# A minibinder for a Pasteurella Immunity 22 family protein

The target is an Immunity 22 family protein from Pasteurella, possibly a single domain of it: MNNNVVCVWIGYFSSEEELYDNYLSFNYESEEVSRLCKDTGLDYYDEDFIESWWCETLEINNLLNNKDYLFDSKYFFDELIAKLKELDLSQYNSISFLFGTQDQNENLFAYQGMTMKNAPIQFVFKKKYVK

The starting design is an 87-residue minibinder: GDELVELARRFVEEMEKPLDPENLWEALEKKRERAQKIVDEFAKKVEENPDSGHEELRSKFEKLRNGPADFNGPYFLRKLKKILAKQ

Predicted starting complex, target first:
């Protein structure tokens, strides 16, 4: 039985490059953690267990049309949509997912959703699930 | 080496194909099966020639086999495509 976790943030970024290359990625030449790490207090994650969608605007219907790119989406997507409907999405153009288990990215189990005050992201939820 | 690069390109092509909107669940399962076949073939080629190089590609494909999530979306593919562009 595998214990899994997903953390979800929405955010605003001027381009795909700004999100994917400048926010989510580690800088291995300078040995710098990602800006996502700095804004959340996560000290590390494996970039290959993160997924992110950059949109012109963040809309529920677009998320529904793309949910099938997330193979685990059946374990959390209905609850995610319910949470997103509680929020004003009009100022956001991205959504990011970070996945983990007790063996990989285990610090996600303790993460409580804190973000720096001026971060370009907002925490949506964390969901534990069993596959 | 050219075989590993070609398998990685086929993987990207497979993952970028649009899903059939008429039956999204079944289309997703078929895509997973086709993608897994490519991942398995990649692993077999690495076993047949362990000195083939391509360490960045091999690292990505190891994570596809052994990662905690069943996950192959646009951010992962963007990174894989950057590796392929160097070839």
């Amino acid at each position: 039985m595998n214990n899994n976790v997903v953390c979800v943030w929405i955010g605003y970024f001027s381009s795909e490059e700004e999100l994917y290359d400048n926010y989510l990625s580690f800088n291995y030449e300078s040995e710098e953690v990602s800006r996502l790490c700095k804004d959340t207090g996560l000290d590390y994650y494996d970039e290959d267990f993160i997924e992110s969608w950059w949109c012109e605007t963040l809309e529920i219907n677009n998320l529904l049309n793309n949910k099938d790119y997330l193979f685990d989406s059946k374990y959390f997507f209905d609850e995610l949509i319910a949470k997103l409907k509680e929020l004003d999405l009009s100022q956001y153009n991205s959504i990011s997912f970070l996945f983990g288990t007790q063996d990989q990215n285990e610090n996600l189990f303790a993460y409580q959703g804190m973000t720096m005050k001026n971060a370009p992201i907002q925490f949506v939820f964390k969901k534990k699930y069993v596959k | 080496g050219d075989e590993l690069v070609e398998l990685a390109r086929r993987f990207v092509e497979e993952m970028e194909k649009p899903l059939d909107p008429e039956n999204l669940w079944e289309a997703l399962e078929k895509k997973r099966e086709r993608a897994q076949k490519i991942v398995d073939e990649f692993a077999k080629k690495v076993e047949e020639n362990p000195d083939s190089g391509h360490e960045e590609l091999r690292s990505k494909f190891e994570k596809l086999r052994n990662g905690p999530a069943d996950f192959n979306g646009p951010y992962f593919l963007r990174k894989l495509k950057k590796i392929l562009a160097k070839q």

The site on the target combines acidic side chains (Asp21, Asp46, Glu47, Asp48, Asp68), a strand running from Ile50 to Trp53, and aromatic residues including Tyr20, Phe49, Tyr69, Phe71 and Phe99. The binder meets it mainly with helices 2, 3 and 4 and the loop leading into helix 4.

All structures and binding effects described here come from computation, not experiment. Each variant is built on and compared with the reference, the best design up to that point.

## 1. D70L and R78V

The variant combining D70L and R78V ranks lower than the starting design. In the reference, the binder's loop residue Asp70 lies against target Phe71, while Arg78 in helix 4 rests on target Tyr20 and forms salt bridges with Glu16 and Asp21. Valine cannot pair with those acids, a possible cost, but the variant has no reliable modelled pose and the mutations cannot be separated.

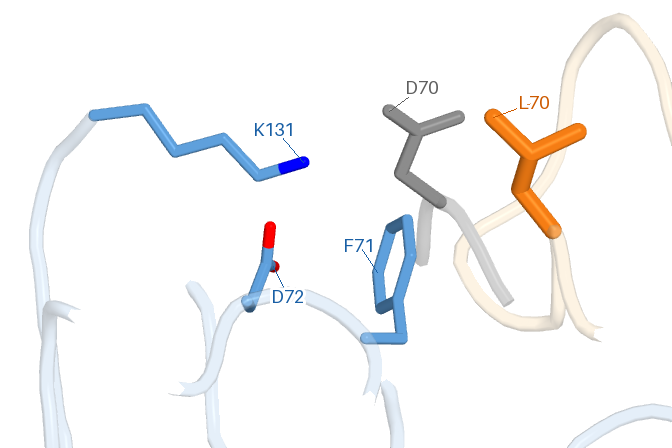
D70L beside target Phe71, Asp72 and Lys131, with the old side chain in gray, the new one in orange and target residues in blue. Dashes in these pictures mark polar contacts in a single prediction; the text follows the consensus of the predictions, so the two can differ.

## 2. K63R and F71L

Together, K63R and F71L leave the ranking about unchanged. Arginine at binder position 63, in helix 3, keeps the lysine's salt bridges to target Asp46 and Asp48. The binder's Phe71 only grazes target Tyr69 and Phe71, and its leucine replacement is equally peripheral, near Asp48, Phe49 and Glu51. The pose shifts, trading some contacts for others, and neither mutation is kept.

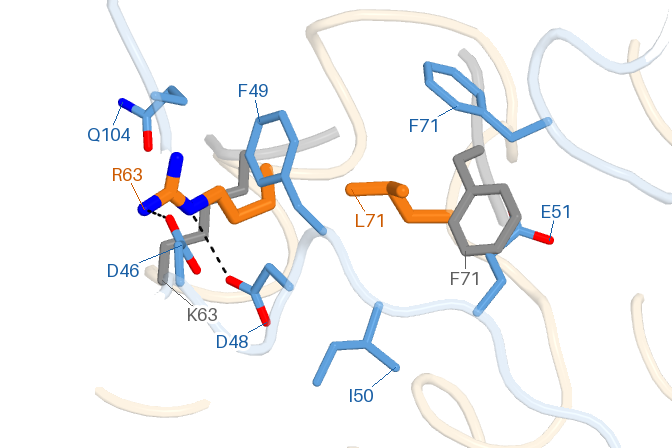
K63R and F71L, with target residues including Asp46, Asp48, Phe49 and Phe71.

## 3. P74A

P74A is computed to be unfavorable. The binder's Pro74 opens helix 4 and sits against target Glu51 and Trp53. Alanine offers less surface and lacks the ring that restrains the backbone. Either loss could matter, although the variant yields no dependable pose in which to check.

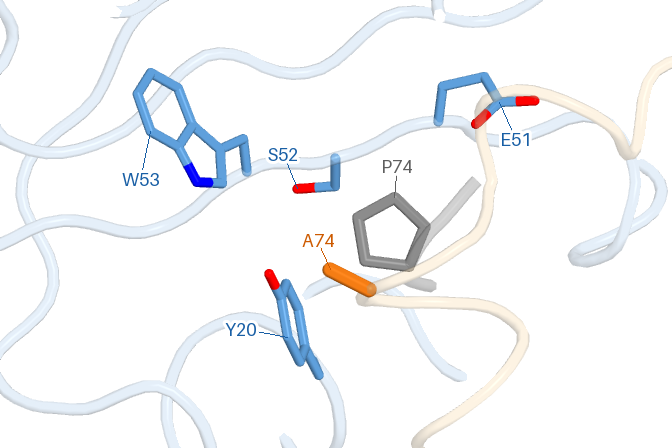
P74A near target Tyr20, Glu51, Ser52 and Trp53.

## 4. L28Y and F76H

With L28Y and F76H, the design is inferior by the score. The binder's Leu28, in helix 2, contacts target Asp68 and Phe71; its Phe76, in helix 4, lies against Asp48 and hydrogen-bonds through its backbone to Glu51. Both replacements put polar groups where hydrophobic side chains were, but the pose is too uncertain to implicate either.

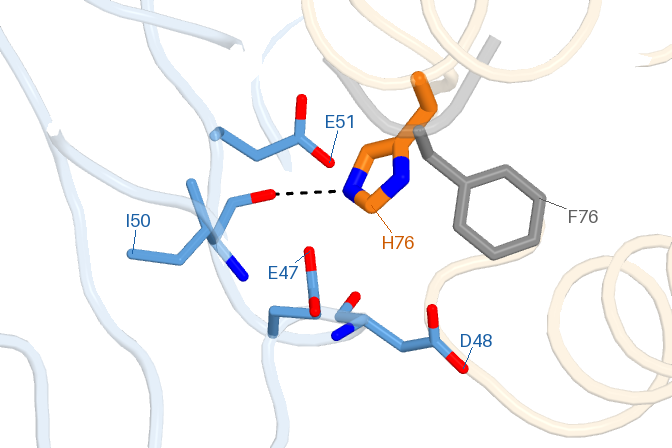
F76H with target Glu47, Asp48, Ile50 and Glu51.

## 5. F76Y and K79M

Pairing F76Y with K79M is expected to hurt. Lys79, in the binder's helix 4, forms a salt bridge with target Asp48 and a hydrogen bond to the backbone of Glu47. Methionine has similar reach but no charged amine, while tyrosine adds a hydroxyl to the ring beside Asp48. The lost charge is a plausible cause, unconfirmed because no trustworthy pose emerges.

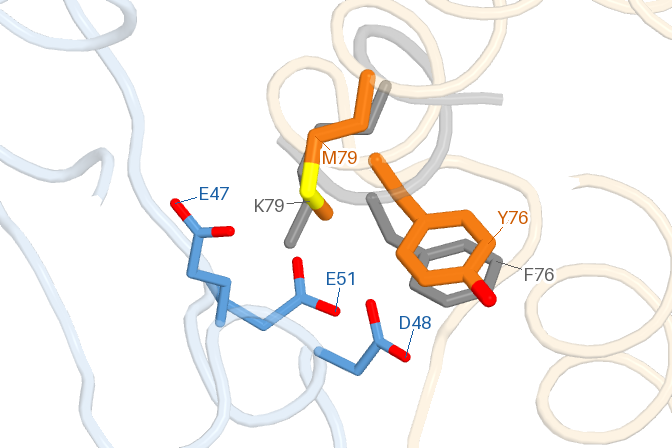
K79M and F76Y beside target Glu47, Asp48 and Glu51.

## 6. R78L and K79F

R78L with K79F ranks far lower. Two neighboring positive charges on helix 4 give way to hydrophobic groups that cannot form the reference's salt bridges to target Glu16, Asp21 and Asp48. This chemistry seems ill suited to an acidic surface, though the variant's placement is again unresolved.

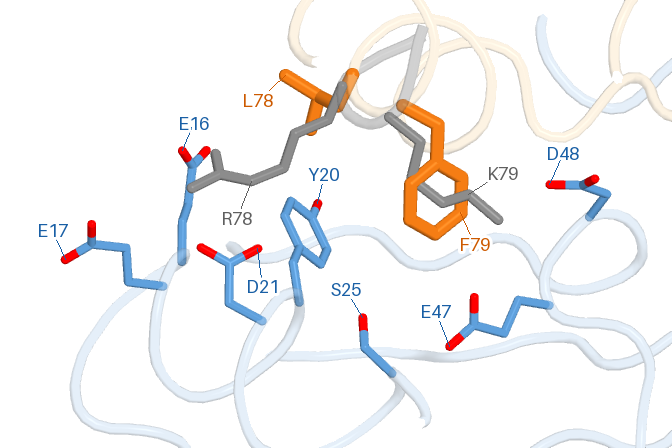
K79F and R78L, with the variant laid onto the earlier design's pose, near target residues including Tyr20, Asp21, Glu47 and Asp48.

## 7. N72G

N72G is predicted to strengthen binding, and the variant becomes the reference. The binder's loop residue Asn72 lies against target Phe71, whereas glycine only brushes Glu51 and Tyr69. Nearby, the binder's Phe71 gains contact with target Phe49, and Pro74 exchanges Glu51 for Tyr69. Glycine allows backbone angles that are difficult for other residues, so the benefit may come from letting its neighbors settle.

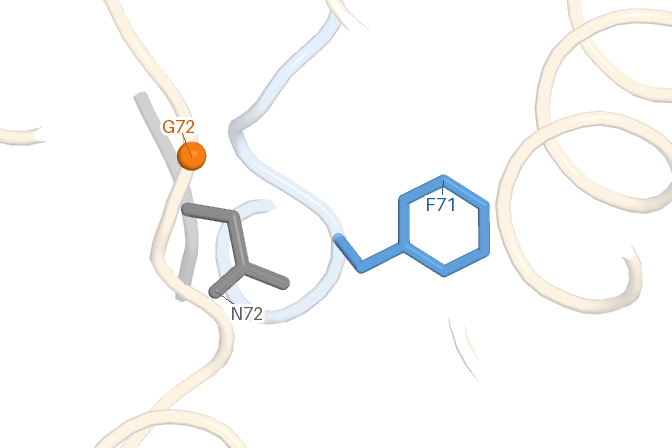
N72G with target Phe71.

## 8. E29I and K31N

The helix 2 mutations E29I and K31N are computed to be unfavorable as a pair. Binder position 29 makes no lasting target contact with either residue, but Lys31 has a salt bridge to target Asp68 that asparagine does not replace. The pose moves, and the binder's Leu28 and Arg32 both leave target Phe71. The missing bridge may contribute, though an indirect effect of isoleucine cannot be excluded.

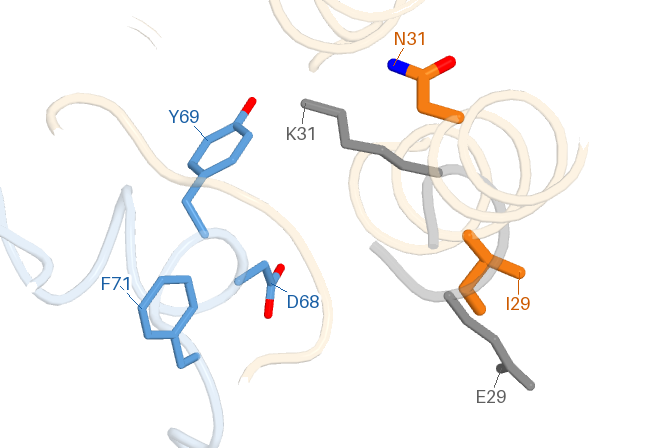
K31N and E29I near target Asp68, Tyr69 and Phe71.

## 9. L24H and L28M

The variant carrying L24H and L28M is superior by the score, and both mutations are carried forward. In the binder's loop before helix 2, His24 skims target Leu64 and Asp68 as leucine does, and also Lys67. Met28 keeps the leucine's contacts with Asp68 and Phe71. Flexible methionine may fit this surface more closely, but such similar contacts explain little, and neither mutation can be credited alone.

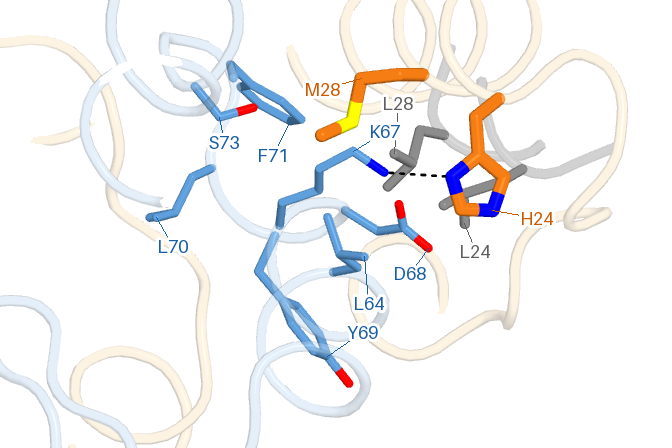
L28M and L24H with target residues including Leu64, Lys67, Asp68 and Phe71.

## 10. Y75K

Y75K is computed to be roughly neutral. Tyr75, in the binder's helix 4, touches target Tyr20, Leu24, Ile50, Glu51 and Ser52 and hydrogen-bonds to Ser25. Lysine retains only the Tyr20 and Glu51 contacts, including the backbone hydrogen bond to Glu51. New backbone bonds from binder Pro68 to target Lys131 and from binder Asp70 to target Asp72 may compensate, as may a positive charge on an acidic surface. The reference keeps its tyrosine.

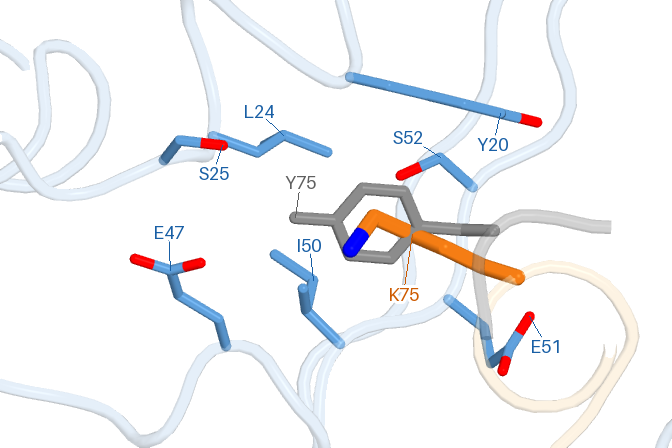
Y75K among target residues including Tyr20, Leu24, Ser25, Ile50 and Glu51.

## 11. P68W and L77M

P68W and L77M together are predicted to weaken binding greatly. The binder's loop residue Pro68 nestles against target Phe49, Phe99 and Gly100, of which tryptophan reaches only Phe49. In helix 4, Met77 loses the leucine's contact with target Tyr69. The pose shifts, and binder Met15 and Leu19 lose target contacts too. The bulky indole may not fit where proline does, but it is not tested alone.

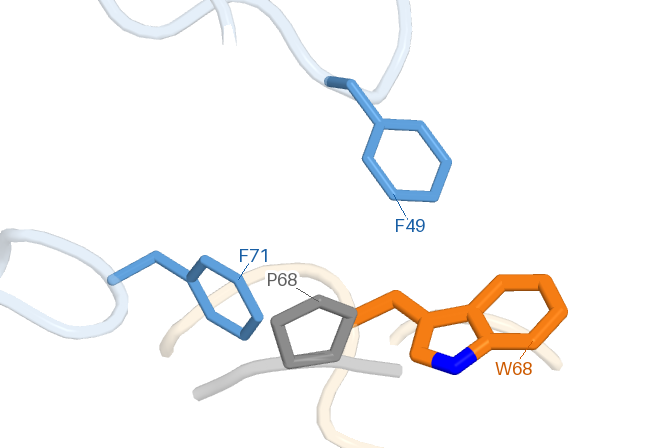
P68W with target Phe49 and Phe71, the old binder laid onto the new pose.

## 12. K63N

K63N ranks lower than the reference. Asparagine still touches target Asp48 and Phe49, but the lysine's salt bridges to Asp46 and Asp48 become hydrogen bonds. The backbone bond from binder Phe76 to target Glu51 also disappears. A short, neutral amide appears to be a poorer partner for this pair of acids than a long, positive side chain.

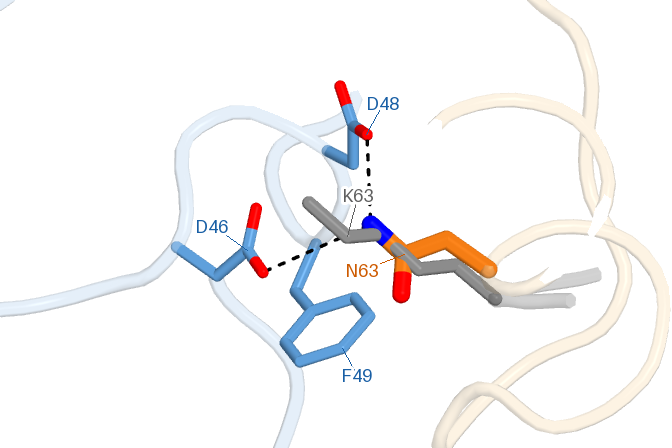
K63N facing target Asp46, Asp48 and Phe49.

## 13. P21E and K63R

Combining P21E with K63R is expected to help, and this variant is the new reference. Binder position 21, in a loop, has no persistent target contact before or after. Arg63 preserves the salt bridges to target Asp46 and Asp48 but gives up the lysine's contact with Phe49. Its guanidinium group suits carboxylates, yet K63R brings no gain alongside F71L in variant 2, so the source of the improvement remains open.

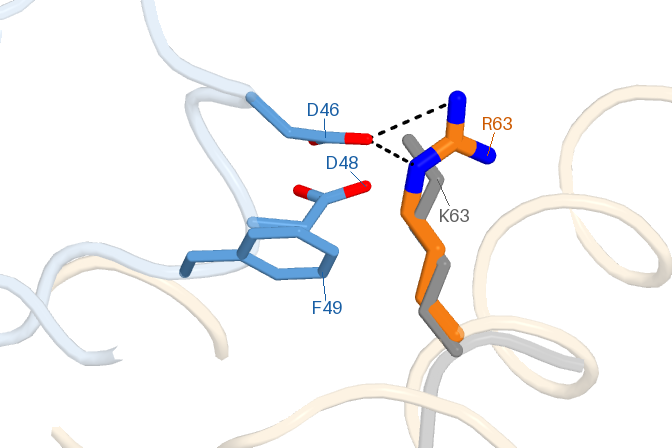
K63R facing target Asp46, Asp48 and Phe49.

## 14. P74Y

By the score, P74Y is inferior. The binder's Pro74 rests on target Trp53 and Tyr69; tyrosine instead lies against Tyr20 and hydrogen-bonds to Glu16 and, through its backbone, Glu51. Meanwhile, binder Gly73 loses its backbone bond to Glu51, and Tyr75 its bond to Ser25. Since smaller alanine also ranks lower, proline's particular shape and rigidity probably matter here.

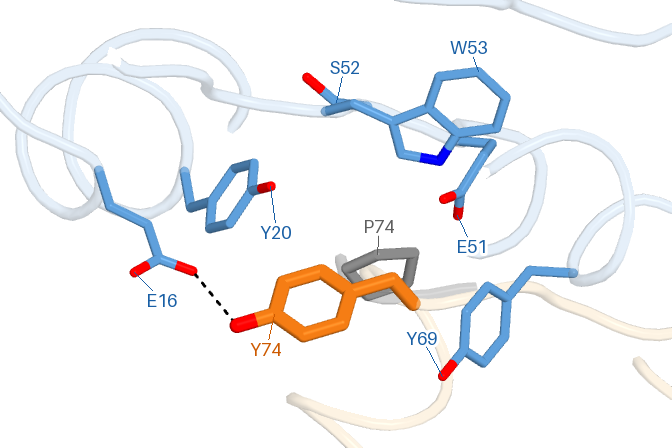
P74Y with target residues including Glu16, Tyr20, Glu51, Trp53 and Tyr69.

## 15. A35V

A35V makes no appreciable difference to the ranking and is not retained. The binder's Ala35, in helix 2, has no stable contact with the target, whereas valine reaches target Phe71. The added hydrophobic contact may be too modest to count, or be offset by valine's lower preference for helices.

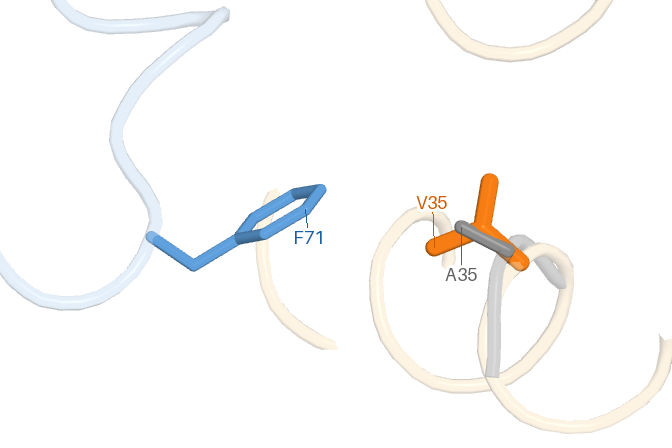
A35V beside target Phe71.

## 16. K79R and K82R

The helix 4 mutations K79R and K82R are computed to be strongly unfavorable together. Arg79 keeps the lysine's bonds to target Asp48 and the Glu47 backbone and adds a salt bridge to Glu47; Arg82 keeps the bridge to Asp21. However, the pose shifts, and binder Met15, Leu19 and Trp25 lose their respective contacts with target Phe71, Asp68 and Lys74. The larger side chains may make their local pairings at the expense of the overall fit.

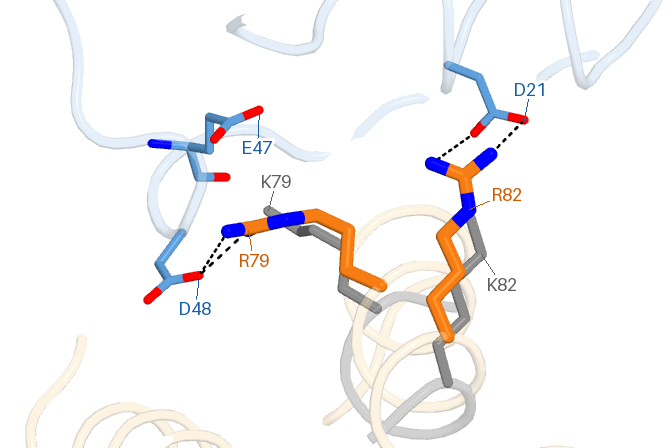
K79R and K82R with target Asp21, Glu47 and Asp48.

## 17. R78L

R78L alone is predicted to weaken binding sharply. Leucine still rests on target Tyr20, but the arginine's salt bridge to Asp21 is gone, as is the contact of binder Met15 with target Tyr69. Packing on the ring is apparently insufficient without the charge, a reading consistent with variants 1 and 6, which also make position 78 hydrophobic.

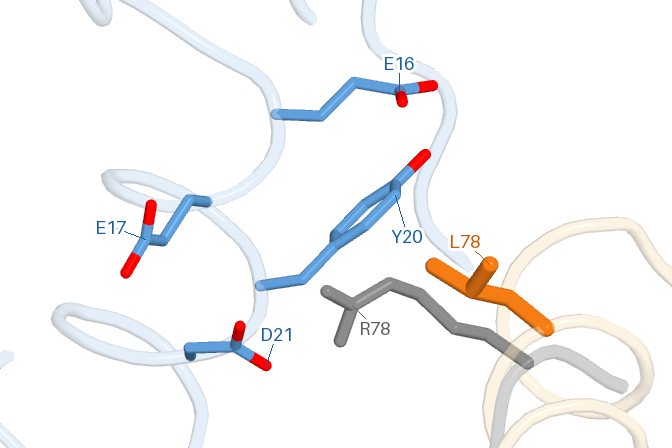
R78L near target Glu16, Glu17, Tyr20 and Asp21.

## The final design and what the target favors

The best design overall is variant 13, which carries P21E, L24H, L28M, K63R and N72G. It ranks far higher than the starting design, and its interface is predicted with confidence.

Its sequence is: GDELVELARRFVEEMEKPLDEENHWEAMEKKRERAQKIVDEFAKKVEENPDSGHEELRSKFERLRNGPADFGGPYFLRKLKKILAKQ

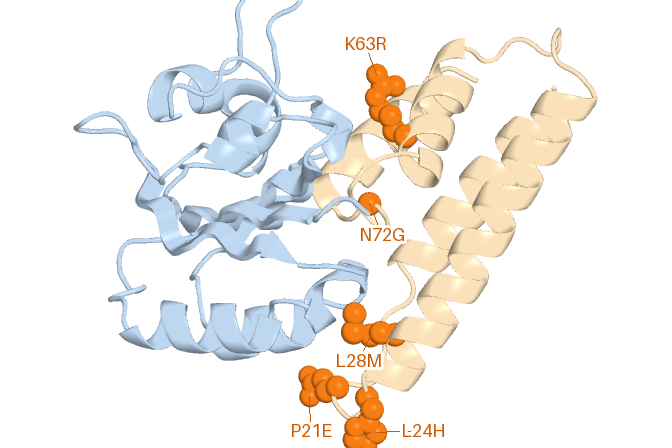
The whole final complex, with the target in pale blue, the binder in pale orange and side chains that differ from the start as orange spheres.

The predictions favor positive side chains facing the target's acids. The clearest cases are arginine at binder position 78, reaching Asp21 across Tyr20, and lysine or arginine at 63, between Asp46 and Asp48. Binder Lys60 and Lys79 also pair with Asp48, and Lys82 with Asp21.

They also favor compact residues leading into helix 4: glycine at 72, proline at 74 against target Trp53 and Tyr69, and, on less direct evidence, proline at 68 against Phe49 and Phe99. Binder Gly73, Tyr75 and Phe76 hold target Glu51 through backbone hydrogen bonds, and position 75 tolerates lysine as well as tyrosine. Binder Met15, Leu19, Trp25 and Met28 supply hydrophobic packing along the target's surface from Lys67 to Lys74.

The computed results argue against removing the charge at 63 or 78, replacing Pro74, and exchanging both Lys79 and Lys82 for arginine. They also caution against extra local contacts that come with a displaced binder.